Biochemist: A histidine on a helix sits amid the site this nanobody faces on a Microbacterium protein of the polyketide cyclase / dehydrase and lipid transport family.

The target sequence is: MSEPSADPPVGIPVDSGAGGDDGVAIRVARSGGIAGMTRRWSVQPSGGEAAHWIVLVEQCPWDEKVPRDTGADRYSWRIEVRIRRERHEQVIPEEHLLGPWRALVDAVQEADAGTTRI

The starting nanobody is: QVQLQESGGGLVQAGGSLRLSCAASGNTSSIYVMGWYRQAPGKEREFVAAISVSGYTRYADSVKGRFTISRDNAKNTVYLQMNSLKPEDTAVYYCASGPRSYWGQGTQVTVSS

Predicted complex (target, then binder):
């Protein structure tokens, strides 16, 4: 009996680009649709803004089972969050991007558009 | 642009209560969270409490059980009810909107023994 202990890190963390970060990084990706394309948004808040982002993340039901979806031309949303050393990830079909999930994604999209990313 | 207007600060005896208000105006459609921070002289600003538009709340450990944050969504106004005040609660209290960072001018809270 042995667990595969090759390494826990898969990709380089999204948080690698900011000095002075307080350890919060949020990435949202929308995939699928008719064209099969992927769009991405992200935020890496620093300073005093982190507490408000943590509220948005914590209100989401990360532990609830997400229903399967069979819509062939529907979008699917991947939400990846890192708060200090904790990581959360969920894949949400378009039809279930509601309530706290919708609020989190909208906030990320709006912040990403408003910060003039490079 | 978002403007934040705090009110309700003042001088109160230890054990007393105060209620702070913060009204948001301007382009408020981007406000998903509002909250309170405080800064005592010579110290770093610290988080106190925050509330999301859906009503989810988060508190600093130092104020849990004594402070309650609430929200009137129709007025875009957030309240901080502060009970059982202690001298160490003395600080300038700032309202902040989030996740995009807008800050009020601050309101002084002084708790005397």
């Amino acid at each position: 009996m042995s667990e595969p202990s090759a390494d826990p890190p898969v990709g380089i963390p999204v948080d690698s680009g900011a000095g002075g970060d307080d350890g919060v990084a949020i990435r949202v990706a929308r995939s699928g649709g008719i064209a099969g394309m992927t769009r991405r948004w992200s935020v890496q808040p620093s300073g005093g803004e982190a507490a408000h982002w943590i509220v948005l993340v914590e209100q989401c039901p990360w532990d609830e089972k997400v229903p399967r979806d069979t819509g062939a031309d529907r979008y699917s949303w991947r939400i990846e969050v890192r708060i200090r050393r904790e990581r959360h990830e969920q894949v949400i079909p378009e039809e279930h991007l509601l309530g706290p999930w919708r609020a989190l994604v909208d906030a990320v999209q709006e912040a990403d558009a408003g910060t003039t990313r490079i | 642009q978002v403007q934040l207007q705090e009110s309700g600060g003042g001088l109160v005896q230890a054990g007393g209560s105060l209620r702070l208000s913060c009204a948001a105006s301007g382009n408020t459609s981007s406000i998903y969270v509002m909250g309170w921070y405080r800064q005592a002289p010579g110290k770093e600003r610290e988080f106190v409490a925050a509330i999301s538009v859906s009503g989810y709340t988060r508190y600093a450990d130092s104020v849990k059980g004594r402070f309650t944050i609430s929200r009137d969504n129709a007025k875009n106004t957030v309240y901080l009810q502060m009970n059982s005040l202690k001298p160490e609660d003395t600080a300038v209290y700032y309202c902040a909107s989030g996740p995009r960072s807008y800050w009020g001018q601050g309101t002084q809270v002084t708790v005397s023994s």

Numbering runs sequentially along each chain, not by an antibody scheme. How do the two meet?

Structural biologist: Every structure and outcome here is computed, not measured. That histidine, target His52, lies against the binder's Val33. Binder CDR2 faces the target's Ile54, Val55, Glu58 and Gln59, while CDR3 reaches its Glu49, Trp53 and Leu56.

Biochemist: What happens with the binder substitutions Tyr56Glu in CDR2 and Ala96Leu in CDR3?

Structural biologist: Predicted affinity is far lower than at the start. Tyr56 hydrogen-bonds to target Glu58 and rests against it and Gln59, while Ala96 grazes His52. Glutamate may repel Glu58, but the mutant has no reliable pose to confirm that.

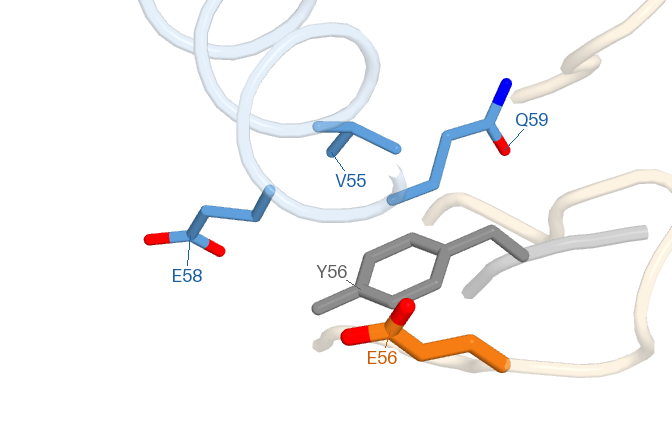
Tyr56Glu is shown near target Val55, Glu58 and Gln59, with the old side chain gray, the new one orange and target residues blue. In every panel, a dashed line is a polar contact in that particular model; the text follows the consensus of the predictions, so the two can differ.

Biochemist: And Ser52Met with Arg58Leu, both in CDR2?

Structural biologist: The pair is predicted to be strongly deleterious. Binder Ser52 hydrogen-bonds to target Gln59, and Arg58 lies across target Ile54 and Val55, forming a salt bridge with Glu58. The new contacts are uncertain, but neither hydrophobic replacement offers the same polar chemistry.

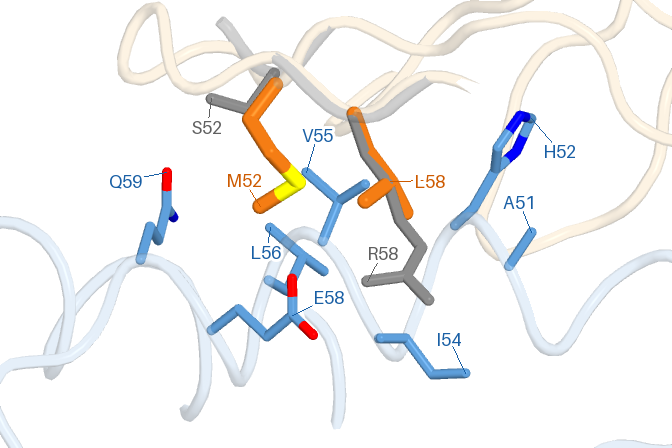
Arg58Leu and Ser52Met are overlaid on the earlier pose near target Val55, Glu58 and Gln59.

Biochemist: What about Tyr56Arg and Arg58Gly, plus Gly98Thr and Arg100Asp in CDR3?

Structural biologist: This mutant scores far below the running best and has no dependable placement. Originally, Gly98's backbone hydrogen-bonds to target His52, and Arg100 brushes Glu110. Both original partners of target Glu58 disappear, and aspartate might be unwelcome near Glu110, but these effects cannot be separated.

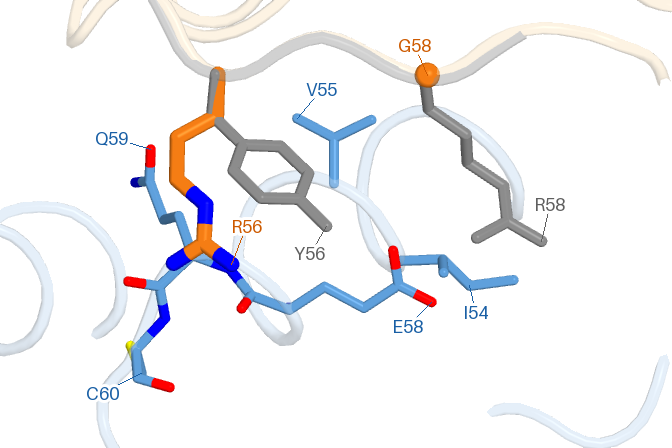
Tyr56Arg and Arg58Gly are overlaid beside target Ile54, Val55, Glu58 and Gln59.

Biochemist: Suppose Tyr32Ile in CDR1 joins Tyr56Asn, Gly98Phe and Ser101Lys.

Structural biologist: That set is expected to hurt. Tyr32 leans on target Leu56 and Ala107, and CDR3's Ser101 hydrogen-bonds to Glu49. Lysine could in principle pair with that glutamate, but losing two tyrosine rings may cost more. The modelled complex is too uncertain to tell.

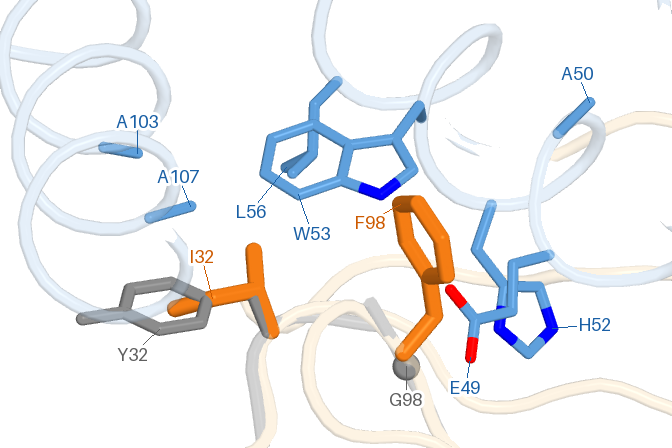
Tyr32Ile and Gly98Phe are superimposed near target His52, Trp53, Leu56 and Ala107.

Biochemist: How do Tyr32His, Tyr56Asn, Ala96Ser and Pro99Phe fare?

Structural biologist: The mutant is predicted to bind far worse. In the running best, CDR3's Pro99 nestles against target Trp53 and Leu56. Phenylalanine is bulkier and lacks proline's backbone constraint, so it may disturb the loop, though both tyrosines change too and no clear pose emerges.

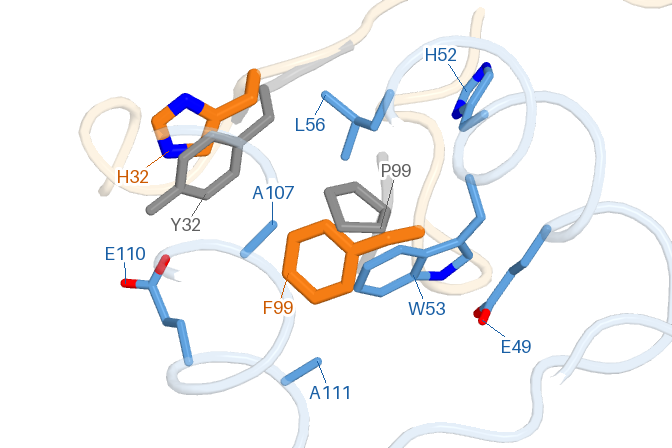
Tyr32His and Pro99Phe are overlaid near target Trp53, Leu56 and Ala107.

Biochemist: And Tyr32Pro, Ser52Ala, Gly98Glu and Ser101Ala?

Structural biologist: They are expected to hurt badly. The alanines remove the hydroxyls that bond to target Gln59 and Glu49, and proline removes the aromatic ring beside Leu56. Those losses are plausible causes, but the new arrangement is unresolved.

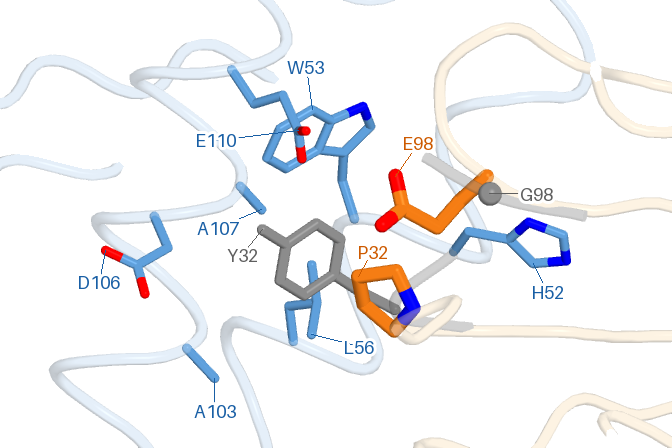
Tyr32Pro and Gly98Glu are set on the earlier pose near target His52, Leu56 and Ala107.

Biochemist: What do Ser29Asn and Gly35Thr do in CDR1?

Structural biologist: They are predicted to be about neutral, so neither is kept. Position 29 makes no lasting contact either way. Gly35 only skims target His52, whereas Thr35 hydrogen-bonds to it, and in a shifted pose binder Arg58 adds packing against target Glu58. Extra contacts need not raise predicted affinity.

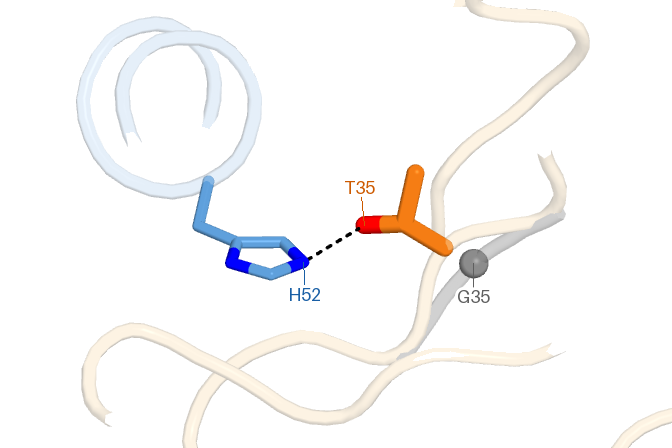
Gly35Thr appears beside target His52, with the old binder laid onto the new pose.

Biochemist: How about Ser52Trp with Pro99Ile?

Structural biologist: Predicted affinity is much lower, with no trustworthy pose. Tryptophan may crowd the spot where a small serine meets target Gln59. Isoleucine stays hydrophobic, but may not hold the loop against target Trp53 as proline does.

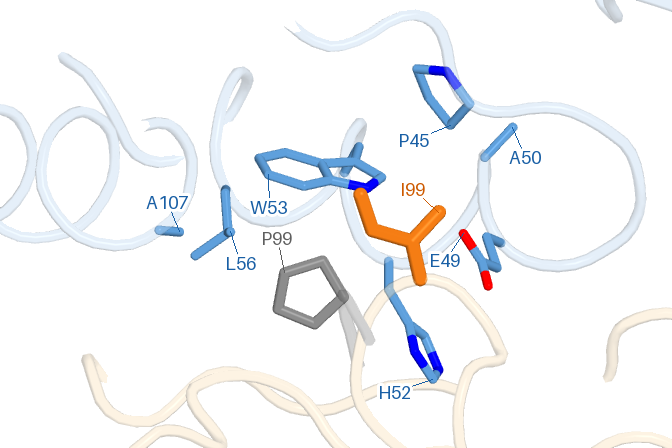
Pro99Ile is overlaid near target His52, Trp53 and Leu56.

Biochemist: And Ser29Gly with Arg58Tyr?

Structural biologist: This pair scores far below the running best and cannot be placed reliably. Since Ser29 has no persistent contact, suspicion falls on the lost arginine. Tyrosine could cover target Ile54 and Val55, but has no positive charge for Glu58.

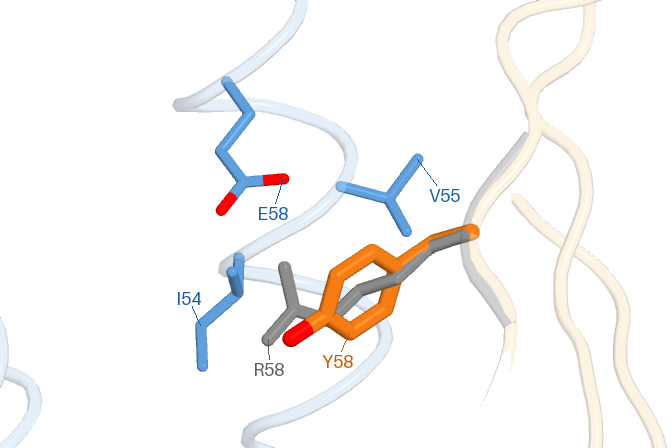
Arg58Tyr is superimposed beside target Ile54, Val55 and Glu58.

Biochemist: What comes of Tyr32Gly, Ser52Met, Ala96Ser and Pro99Ser?

Structural biologist: Together they are predicted to be highly deleterious, leaving the starting design as the running best. Glycine and serine strip away the rings that meet target Trp53, Leu56 and Ala107, and methionine lacks the hydroxyl for Gln59. Without a credible pose, that explanation remains an inference.

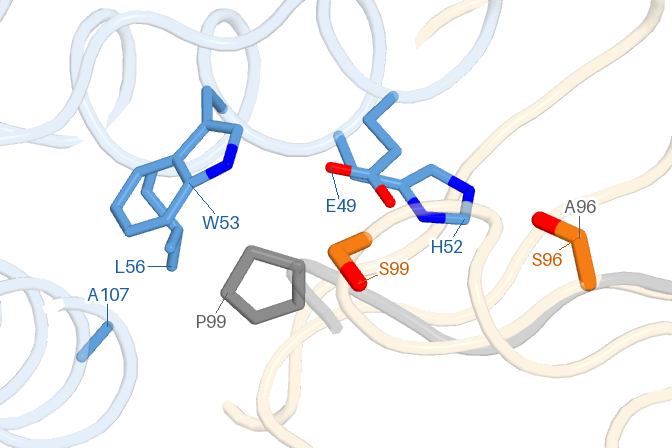
Pro99Ser and Ala96Ser are overlaid near target His52, Trp53 and Leu56.

Biochemist: What about Ile31Ala in CDR1 and Ser54Tyr in CDR2?

Structural biologist: This mutant is predicted to bind better and becomes the running best. Ser54's hydrogen bond to target Gln59 gives way to a tyrosine that bonds to the backbone of target Gly99 and lies against Gly99 and Pro100. The pose shifts, and binder Tyr32 gains a hydrogen bond to Asp106. Tyrosine's longer reach may help, but position 31, though making no steady contact before or after, could matter through loop shape.

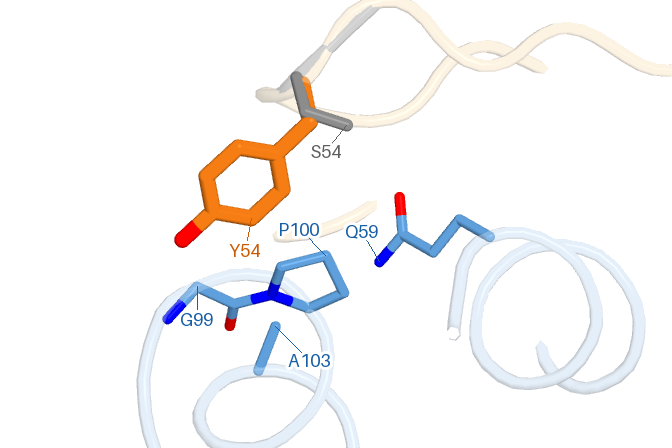
Ser54Tyr is shown on the new pose with target Gln59, Gly99 and Pro100.

Biochemist: On that background, what do Gly98Ile and Arg100His do?

Structural biologist: Predicted affinity is higher, and both are carried forward. Gly98 by now only grazes target His52, whereas Ile98 packs against His52, Trp53 and Leu56, plausibly filling a hydrophobic gap. Arg100, which in the preceding pose forms a salt bridge with target Glu49, becomes a histidine resting on Glu110.

The binder moves again. Its Tyr32 switches its hydrogen bond from target Asp106 to Glu110, its Gly35 backbone bonds to His52, and its Tyr37 settles against Gly48. Meanwhile binder Tyr54 leaves target Pro100, and binder Pro99 leaves Leu56. Neither substitution can take sole credit.

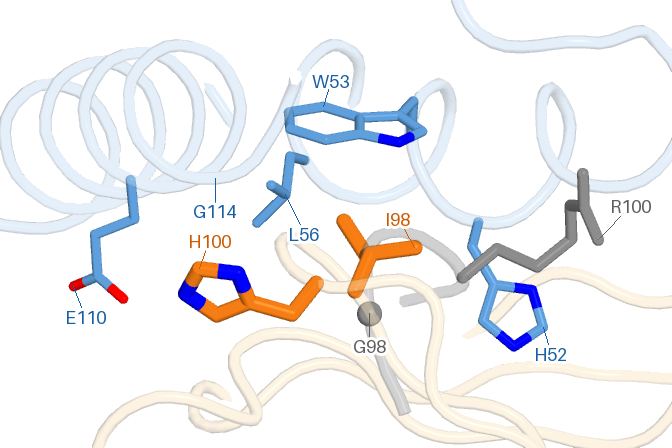
Arg100His and Gly98Ile are shown on the new pose with target His52, Trp53, Leu56 and Glu110.

Biochemist: And Tyr32Lys, Tyr54Ser, Arg58Glu and Pro99Gly?

Structural biologist: That combination is predicted to bind far worse. In the running best, Tyr32 covers target Ala103, Asp106, Ala107 and Glu110, Tyr54 holds target Gly99, and binder Pro99 meets Trp53, Ala107, Glu110 and Ala111. No convincing pose remains. Lost packing could contribute, as could placing a negative charge opposite target Glu58.

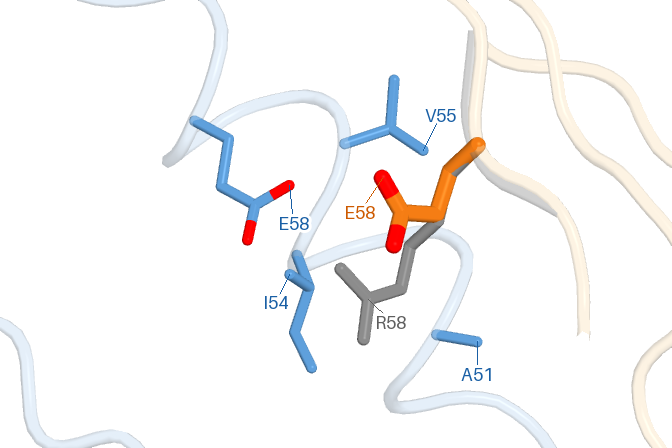
Arg58Glu is overlaid beside target Ile54, Val55 and Glu58.

Biochemist: How does Ser30Thr in CDR1 do with Ser101Tyr?

Structural biologist: The mutant scores below the running best. Ser30 hydrogen-bonds to target Glu110, which threonine hardly reaches. Tyr101 lies against Glu49 without serine's hydrogen bond, and binder Tyr32 loses its bond to Glu110. These target carboxylates seem to suit small, precisely placed hydroxyls.

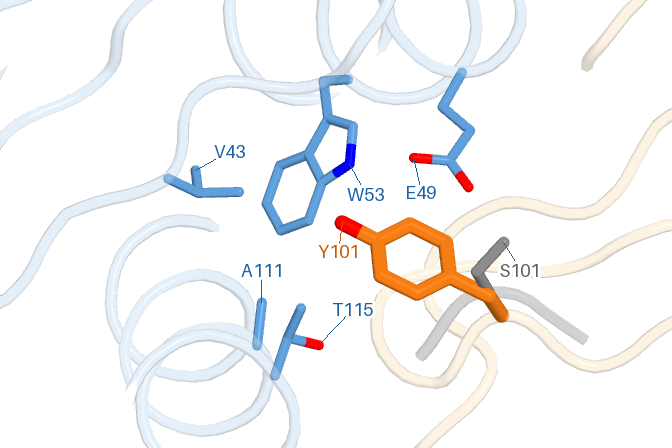
Ser101Tyr is shown with target Glu49, Trp53 and Ala111.

Biochemist: What about Ser29Gly, Ile51Val, Tyr54Ser and His100Arg?

Structural biologist: The set is predicted to be beneficial and is kept. Restored Arg100 keeps histidine's packing against target Glu110 and adds a salt bridge, as suits its more dependable positive charge. Ser54 gives up target Gly99 and regains its hydrogen bond to Gln59. Gly29 now just brushes Glu110, CDR2's position 51 has no stable contact either way, and Tyr32 loses its hydrogen bond to Glu110. The salt bridge is an attractive explanation, but no mutant isolates it.

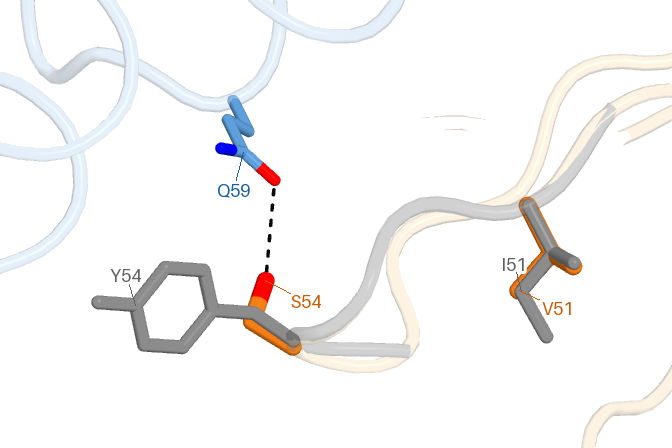
Tyr54Ser and Ile51Val are shown on the new pose with target Gln59.

Biochemist: And Thr28Ile in CDR1 with Thr57Ala in CDR2?

Structural biologist: Predicted affinity is essentially unchanged, so the running best stands. Neither position steadily engages the target before or after. Binder Tyr32 gains a hydrogen bond to target Asp106, without evident benefit.

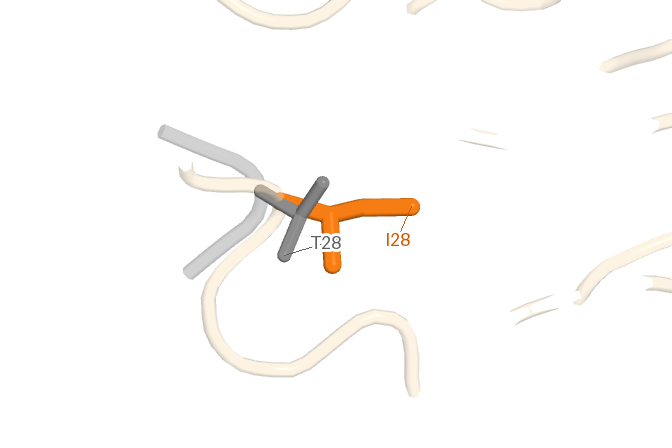
Thr28Ile is shown with no target residue close enough to draw.

Biochemist: Which design is best overall?

Structural biologist: The one carrying Ser29Gly, Ile31Ala, Ile51Val and Gly98Ile, with positions 54 and 100 back to serine and arginine. It is predicted to bind far better than the start, and its interface is modelled with confidence.

Its sequence is: QVQLQESGGGLVQAGGSLRLSCAASGNTGSAYVMGWYRQAPGKEREFVAAVSVSGYTRYADSVKGRFTISRDNAKNTVYLQMNSLKPEDTAVYYCASIPRSYWGQGTQVTVSS

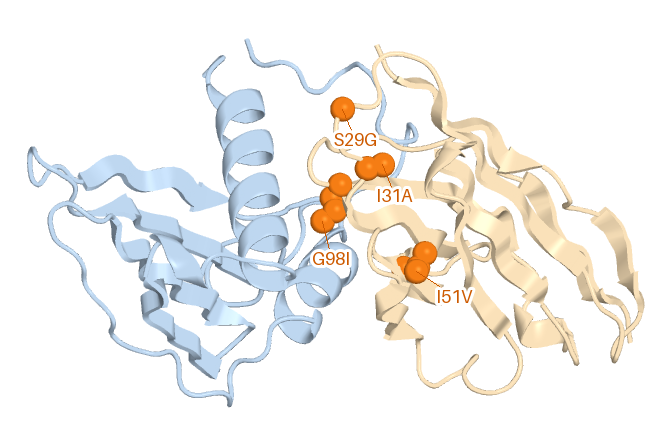
The whole complex shows the target in pale blue and the binder in pale orange, with side chains that differ from the start as orange spheres.

Biochemist: So what does this target want from a binder?

Structural biologist: The predictions favor a hydrophobic center, with binder Val33, Ile98 and Pro99 covering the patch around target His52, Trp53 and Leu56, and Tyr32 spanning from Leu56 to Ala107. Framework Tyr37 and Phe47 help enclose His52, which also hydrogen-bonds to the binder's backbone at Gly35 and Ala96.

Around that center, they favor matched polar partners: Arg58 and Tyr56 for target Glu58, Arg100 and Ser30 for Glu110, Ser52 and Ser54 for Gln59, and Ser101 and framework Trp103 for Glu49. Position 54 also accommodates tyrosine, which reaches a different contact.

They argue against acids facing the target's glutamates, bulk at binder positions 52 and 101, and giving up Tyr32, Tyr56, Arg58 or Pro99. Because every mutant combines substitutions, each of these single-position preferences is an inference.